The target was a secreted protein or lipoprotein from Pseudonocardiaceae, possibly a single domain of it. The site spanned a face of beta strands, the helices beside it and nearby loops, and mixed hydrophobic side chains with charged ones.

Target sequence: MKKTTKLFALGGVLVAASACDRGPAPSTSPTETTSVAKLAELARTNAVAAYRGMWEGFADAGGTSDPESQLLDQYAAGVALDKLKRSLRSDREKVLVSKGKPILDPKASDAQPADVPTRVVITDCGDSTSWLKYRKDSELLADDVPGGRRLIKAAVDKQPDGTWKVSDYAVHEIGSC

The starting minibinder, 69 residues long: MKLLEKFIEKYPDADSYEAFYDPFTGDLTAERKDENGVIKFATIEELVSKEEAEKFLKAFKKYKEEKKK

Predicted starting complex, target first:
Amino acid sequence: MKKTTKLFALGGVLVAASACDRGPAPSTSPTETTSVAKLAELARTNAVAAYRGMWEGFADAGGTSDPESQLLDQYAAGVALDKLKRSLRSDREKVLVSKGKPILDPKASDAQPADVPTRVVITDCGDSTSWLKYRKDSELLADDVPGGRRLIKAAVDKQPDGTWKVSDYAVHEIGSC
Amino acid sequence: MKLLEKFIEKYPDADSYEAFYDPFTGDLTAERKDENGVIKFATIEELVSKEEAEKFLKAFKKYKEEKKK
Repeated sequence: MKKTTKLFALGGVLVAASACDRGPAPSTSPTETTSVAKLAELARTNAVAAYRGMWEGFADAGGTSDPESQLLDQYAAGVALDKLKRSLRSDREKVLVSKGKPILDPKASDAQPADVPTRVVITDCGDSTSWLKYRKDSELLADDVPGGRRLIKAAVDKQPDGTWKVSDYAVHEIGSC
Repeated sequence: MKLLEKFIEKYPDADSYEAFYDPFTGDLTAERKDENGVIKFATIEELVSKEEAEKFLKAFKKYKEEKKK
């Protein structure tokens, strides 16, 4: 066993190791393939976290119906953020608040593009059974939207600063899942 | 008309979309997959009444059936 050269990047007599420009050719490295796979998995993990964070931040902001809550901007951008703010403004005008949060079971798509992931799609069956609206002043139940299970599809995009945020989503009809 | 004609004019591939009513926002929304399987969203109209949304969804279903022929 020659602990040659490689354990020792010290240059010794075996300078040939440093001149092995040709030596690197054998590294068709599983590491490069693994690195792409790791980026894709990180993208999916970040997308699920952003998706969950958006709904949790929205539910929290619904406790006071504050459309300017900083919790909204953390995990939502673009059209998704506009939808959340509009919903909260509507609730504020109606003097409504919400209590609870949805129960989520999100599934992430493959990240796209695979080599430089910028988008993951979430498919979820969100359950709003215990996530209801109330009159702020009387605390009486005021929810006119049936709680239950609805299919949700969301696009989660990598932002210019490298964070991941939900850019848009669609909530389907009750019982769609 | 109305929302359907507006949507068809704005989106040449309108018949490739599925449309839904979001009761939390009052939005008529649409989604499709492009040729790479990537989901695309569109907002057909904001703050639509449930009654108006039902009219649109019925007309849109009929439009898609006619396009299929």

Every structure and every effect on binding described here came from computational prediction, and none from a laboratory test.

In the starting design, the binder's first strand laid Phe20 on target His172 and Asp22 on target Val171, and the following loop presented Pro23, Phe24 and Thr25. On the second strand, Asp27 and Glu31 formed salt bridges with target Arg86 and Lys153, respectively. On the third, Ile39 and Phe41 rested on the target's strands, and beyond it Glu46 and Leu47 met target Arg86. Each candidate was made from the parent sequence, meaning the best design up to that point.

The I39E candidate was predicted to bind about as strongly as the parent sequence. Binder Ile39 had lain against target Val121 and Lys153, with a backbone hydrogen bond to Arg119. Glutamate kept the Val121 contact and formed a salt bridge with Lys153, but the hydrogen bond disappeared. The gain and loss may have cancelled, and the swap was not kept.

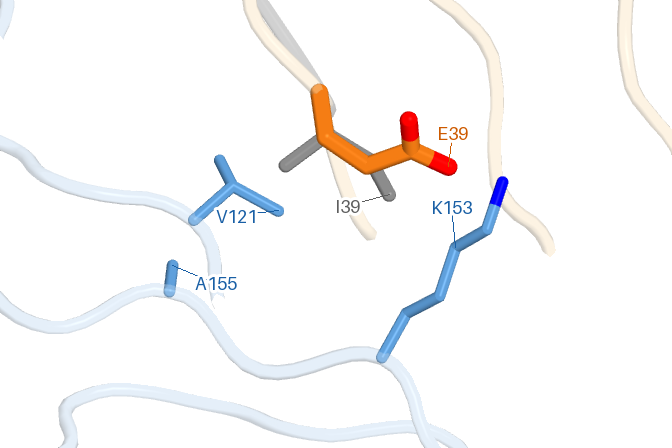
I39E beside target Val121, Lys153 and Ala155, with the old side chain in gray, the new one in orange and target residues in blue. These views use one predicted model apiece and draw its polar contacts as dashes; a bond that most other predictions lack is treated as absent in the text.

With P23W and I39V together, predicted binding deteriorated sharply. Binder Pro23 had sat against target Val145 and Arg150, and Ile39 against Val121 and Lys153, but this candidate could not be placed reliably on the target. A bulky tryptophan could have distorted the loop, or the shorter valine could have weakened the strand packing. Neither swap was tested alone, and both were dropped.

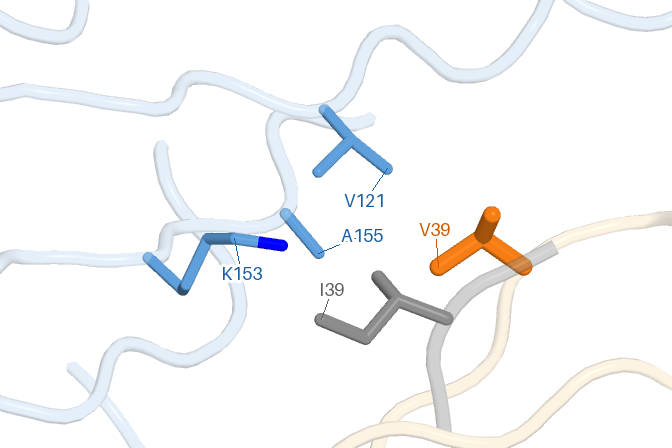
The I39V swap near target Val121, Lys153 and Ala155.

F41L gave a binder expected to be on par with the parent sequence. Binder Phe41 had covered target Lys153 to Ala155 and Asp168 to Ala170. Leucine held most of that patch, losing Ala155 and Ala170, while several contacts shifted elsewhere. A smaller hydrophobic side chain therefore seemed adequate, but it offered no clear advantage and Phe41 stayed.

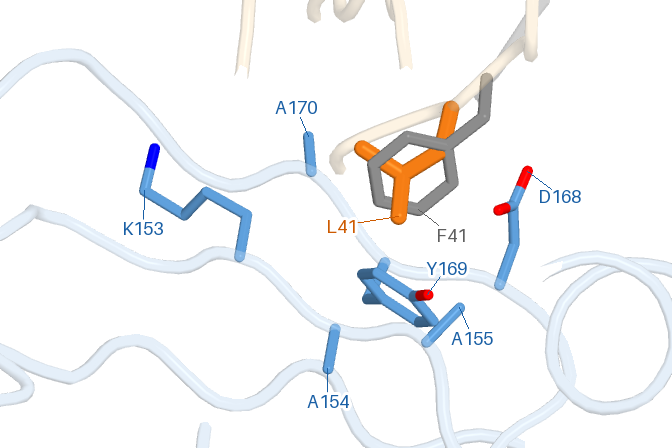
F41L with target Lys153, Ala154, Ala155, Asp168, Tyr169 and Ala170.

The F20I candidate was computed to bind far less strongly than the parent sequence and was discarded. The ring of binder Phe20 had rested on target His172, and with isoleucine no dependable binding arrangement emerged. A branched aliphatic side chain probably could not replace the flat face that an aromatic ring offers to histidine.

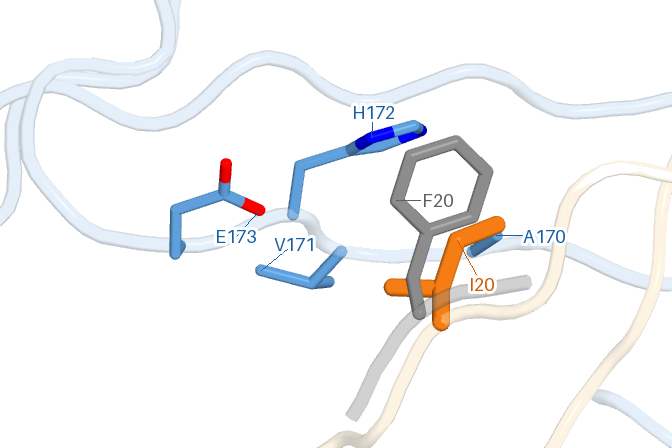
F20I alongside target Ala170, Val171, His172 and Glu173.

With D27R and E46R, modelled binding fell steeply. Both binder acids had formed salt bridges with target Arg86, and after the charge reversals the binder's position was uncertain. Placing two arginines near target Arg86 and Lys83 plausibly turned attraction into repulsion, although the share of each swap was unknown. The parent sequence stood.

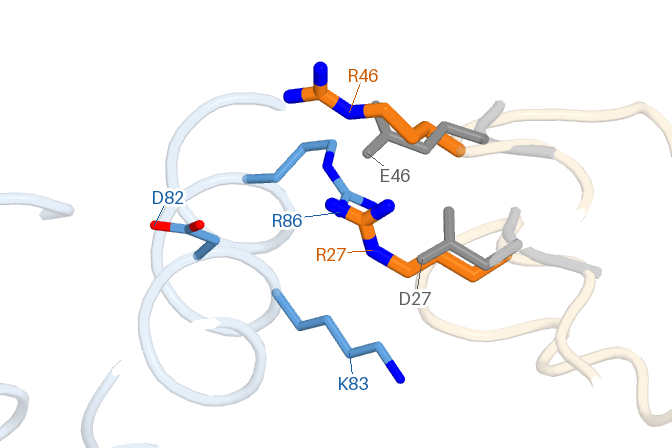
D27R and E46R, laid onto the earlier design's pose, near target Asp82, Lys83 and Arg86.

K50S gave a binder predicted to be much tighter, and it became the parent sequence. Neither lysine nor serine at this position in the binder's second helix touched the target steadily. Elsewhere, binder Asp22 gained a salt bridge to target Arg150, and binder Phe24 gained packing against Phe58 and a backbone hydrogen bond to Lys133. Binder Glu46 let go of target Arg86, and Ile39 lost its hydrogen bond to Arg119. The same gains had accompanied F41L without benefit, so the contacts did not explain the improvement.

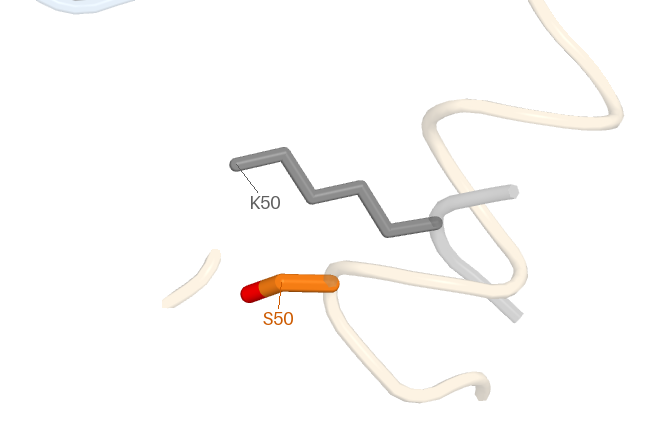
K50S, with no target residue close enough to be drawn.

F20I, repeated with Ser50 in place, was again predicted to bind far less strongly than the parent sequence. Removing the binder's ring from target His172 once more left no credible complex. The benefit of K50S evidently could not cover that loss, and phenylalanine was retained.

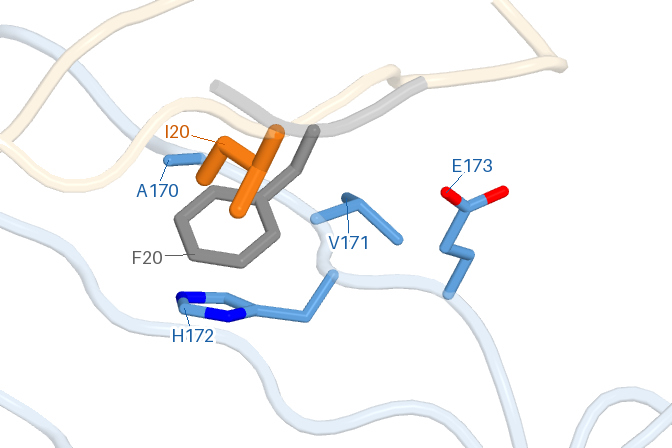
F20I with target residues Ala170 through Glu173.

With P23K, computed binding deteriorated greatly. Binder Pro23 had leaned on target Val145, whereas lysine hydrogen bonded to that residue's backbone and formed a salt bridge with Asp143. Meanwhile binder Asp22 lost target Arg150, and binder Thr29 lost Lys83 and Ala170. Proline's constraint on the loop may have been worth more than the new polar contacts, and the swap was rejected.

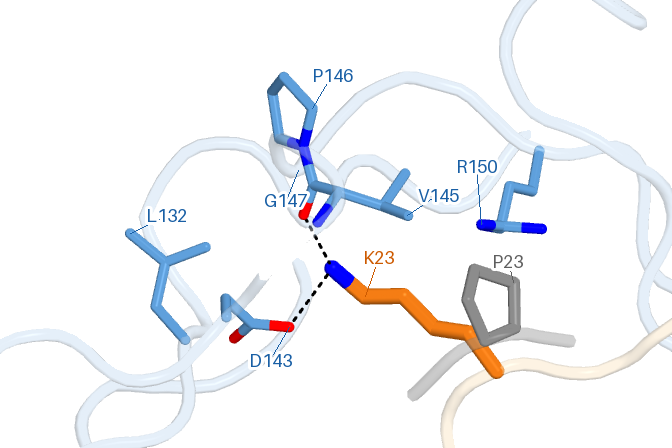
P23K near target Asp143, Val145, Pro146 and Arg150.

F24Y left a binder expected to be much looser than the parent sequence. Binder Phe24 had nestled among target Phe58, Trp131 and Lys133, with a backbone hydrogen bond to the last. Tyrosine exchanged these contacts for a hydrogen bond to target Ser128 and a backbone hydrogen bond to Ser87, and binder Thr25 came away from Phe58. Accommodating the hydroxyl probably displaced the loop from its hydrophobic seat. The swap was dropped.

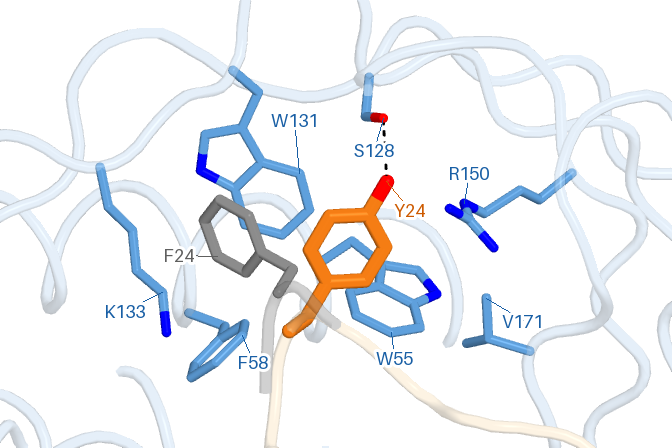
F24Y among target Trp55, Phe58, Ser128, Trp131 and Lys133.

The F24Q candidate was modelled as binding far less strongly and was also set aside. Glutamine preserved the binder's contacts with target Trp131 and Lys133, including the backbone hydrogen bond, but did not engage Phe58. Binder Thr43 also lost target Lys83. A polar amide seemed a poor substitute for a phenyl ring in these aromatic surroundings, even when it touched many of the same neighbors.

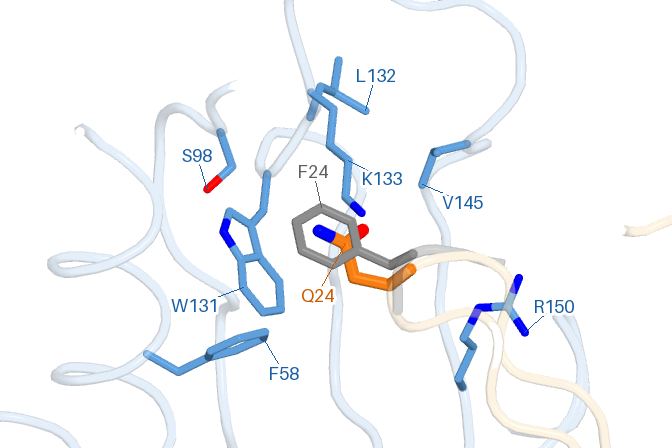
F24Q with target Phe58, Trp131, Leu132 and Lys133.

With F24E, predicted binding again dropped sharply. Glutamate formed a salt bridge with target Lys133, but gave up the ring's packing and sat near the like charge of target Asp143. Binder Phe24 was kept, and the three swaps together suggested that this position needed a nonpolar side chain more than a polar partner.

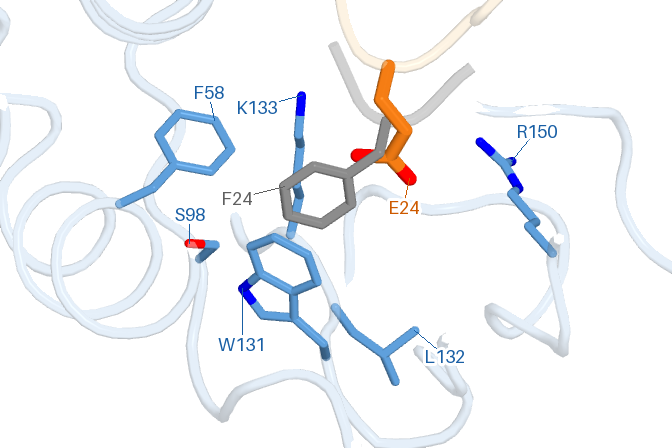
F24E beside target Phe58, Trp131, Lys133 and Arg150.

F20Y with D22S gave a binder computed to be much tighter, and both swaps entered the parent sequence. Tyr20 kept an aromatic ring on target His172, while Ser22 stayed against Val171 without aspartate's salt bridge to Arg150. The binder's loop resettled: Pro23 gained target Arg150, Phe24 gained Ser128 while leaving Phe58 and its packing against Lys133, and Thr25 gained Trp55. Better seating of the loop may have been responsible, but neither swap could be credited separately.

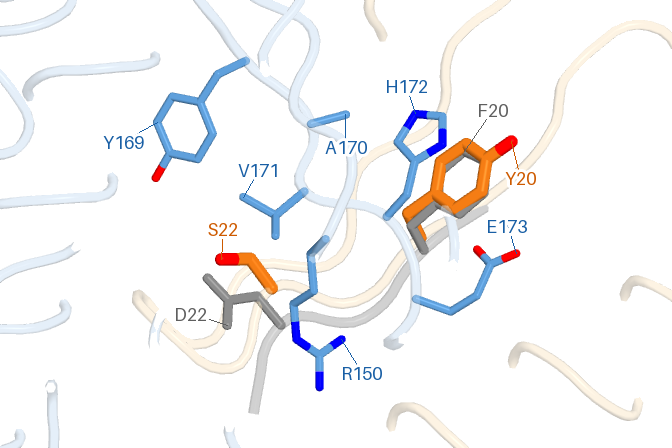
F20Y and D22S near target Arg150, Val171, His172 and Glu173.

The T25S candidate was predicted to bind far less strongly than the new parent sequence. Binder Thr25 had touched target Trp55 and Phe58, with a hydrogen bond to Tyr169 and a backbone hydrogen bond to Ser87. Serine contacted only target Lys83. Threonine's extra methyl group probably both filled space against the aromatic rings and oriented the hydroxyl. Threonine stayed.

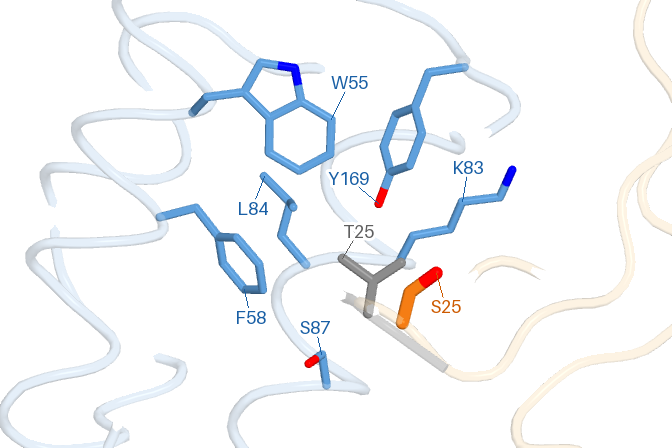
T25S among target Trp55, Phe58, Lys83, Ser87 and Tyr169.

With F41N and L47Y, modelled binding deteriorated, and the binder sat differently on the target. Binder Phe41 had spread across the strands around target Ala154 and Tyr169, whereas Asn41 met only Val171. Binder Leu47 had rested on target Ser90, whereas Tyr47 merely grazed Lys153. Loss of hydrophobic cover at position 41 would fit the earlier tolerance of leucine, but the tyrosine might also have contributed. Neither swap was carried forward.

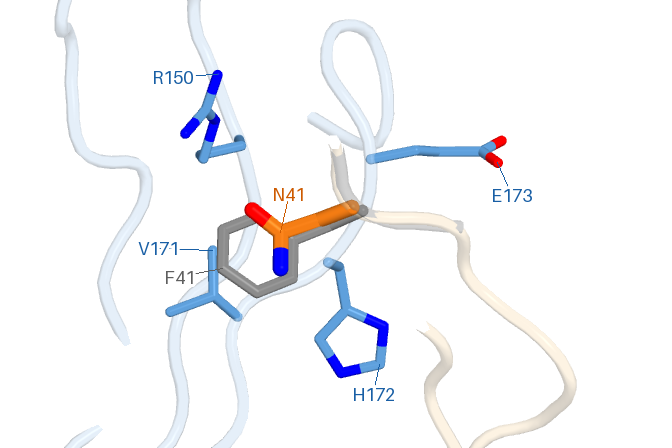
F41N, with the old binder laid onto the new pose, near target Arg150, Val171, His172 and Glu173.

Y20E produced a binder expected to be much looser and was rejected. Binder Tyr20 had lain against target His172, and the glutamate candidate had no reliable placement. As with isoleucine, the missing ring was the likeliest cause, and repulsion from nearby target Glu173 may have added to it.

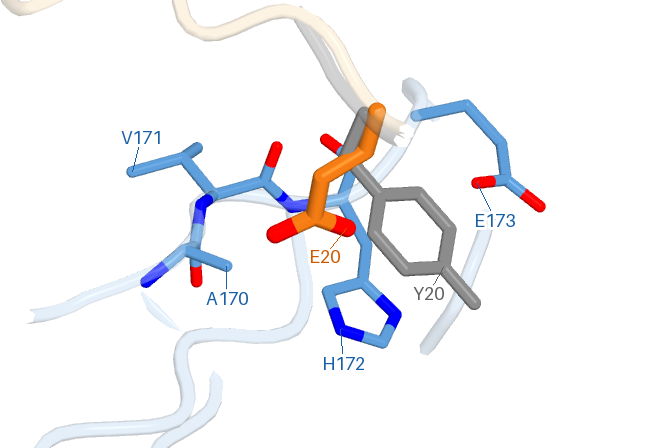
Y20E, laid onto the earlier design's pose, beside target Val171, His172 and Glu173.

The E46Y candidate was predicted to bind more strongly and became the parent sequence. Binder Glu46 had by then regained its salt bridge to target Arg86, but it also lay close to the negative charge of Asp82. Tyrosine packed along target Asp82, Lys83 and Arg86, and binder Ser50 gained a hydrogen bond to target Asp144. A broad, neutral side chain apparently suited this helix of mixed charges better than an acid did.

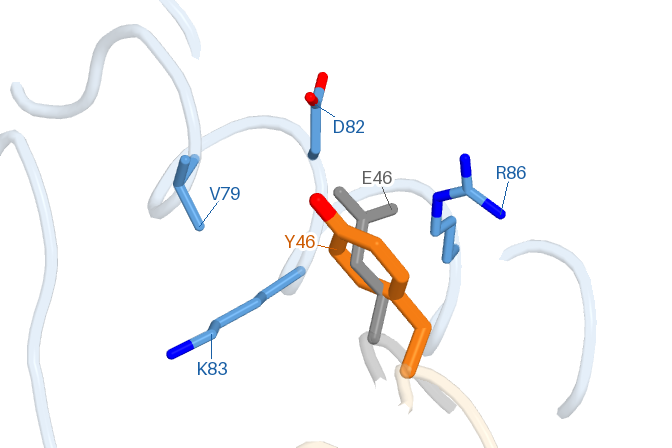
E46Y against target Val79, Asp82, Lys83 and Arg86.

With Y21Q, computed binding held about steady. Binder Tyr21, on the first strand, had only brushed target Arg150, Val171 and His172, and glutamine made similarly faint contact with the first two. Despite some shifts in the neighboring loop's contacts, the position seemed to contribute little directly, and the parent sequence was unchanged.

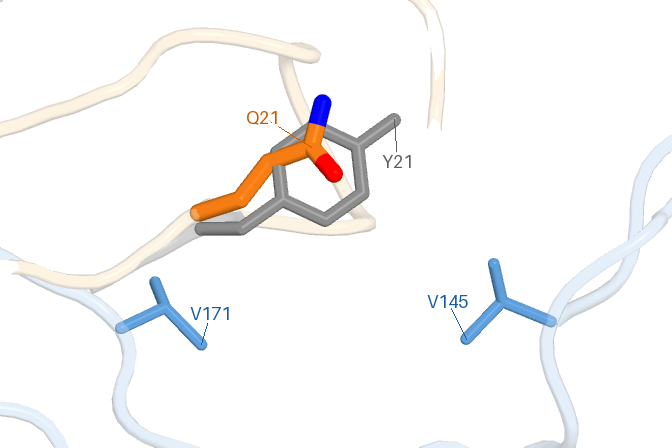
Y21Q near target Val145 and Val171.

T25F gave a binder predicted to be much looser and was not adopted. Phenylalanine still met target Trp55 and Phe58 and added Trp131 and Val171, but it lost threonine's contacts with Ser87 and Tyr169, including the hydrogen bond. Binder Phe24 moved from target Trp55 and Ser128 toward Leu132 and Lys133, and binder Pro23 left Arg150. The large ring probably crowded its neighbors out of their preferred places.

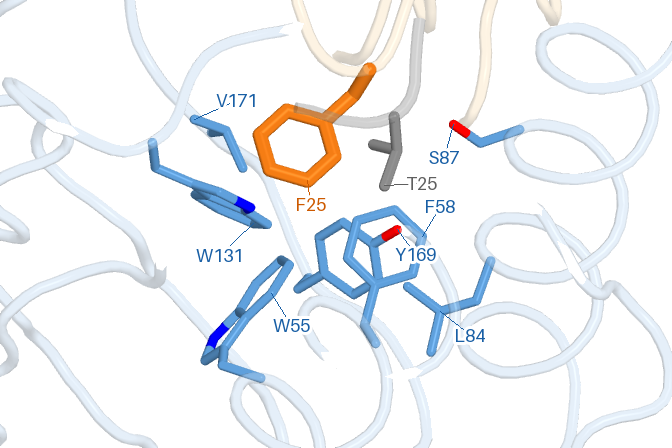
T25F among target Trp55, Phe58, Ser87, Trp131, Tyr169 and Val171.

The best design overall was the E46Y candidate, which also carried K50S, F20Y and D22S. It was predicted to bind far better than the starting design, and its interface was modelled with confidence.

Final sequence: MKLLEKFIEKYPDADSYEAYYSPFTGDLTAERKDENGVIKFATIEYLVSSEEAEKFLKAFKKYKEEKKK

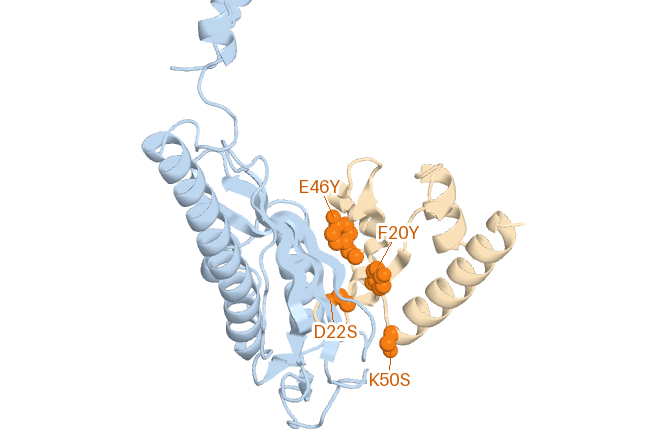
The whole final complex, with the target in pale blue, the binder in pale orange and the side chains that differ from the start as orange spheres.

The predictions favored a binder anchored by its first strand and the adjoining loop. Position 20 needed an aromatic ring against target His172, and tyrosine there did best in combination with Ser22 against target Val171. In the loop, the preferred residues were Pro23 against target Val145 and Arg150, a nonpolar Phe24 among target Trp55, Trp131 and Val171, and Thr25, which combined compact packing against target Trp55 and Phe58 with a hydrogen bond to Tyr169.

Around that core, the predictions favored a hydrophobic residue at binder position 41 over the target's strands, tyrosine at 46 along the charged helix, and serine over lysine at 50, for reasons that remained unclear. Binder Asp27 and Thr29 supplied polar contacts to target Lys83, while positions 21 and 39 each tolerated a polar swap. The changes to avoid, by prediction, were removing the ring at 20, replacing the proline at 23, adding polarity at 24, shrinking or enlarging the threonine at 25, and making 27 and 46 positive together. In the loop, new salt bridges and hydrogen bonds did not make up for lost shape and packing.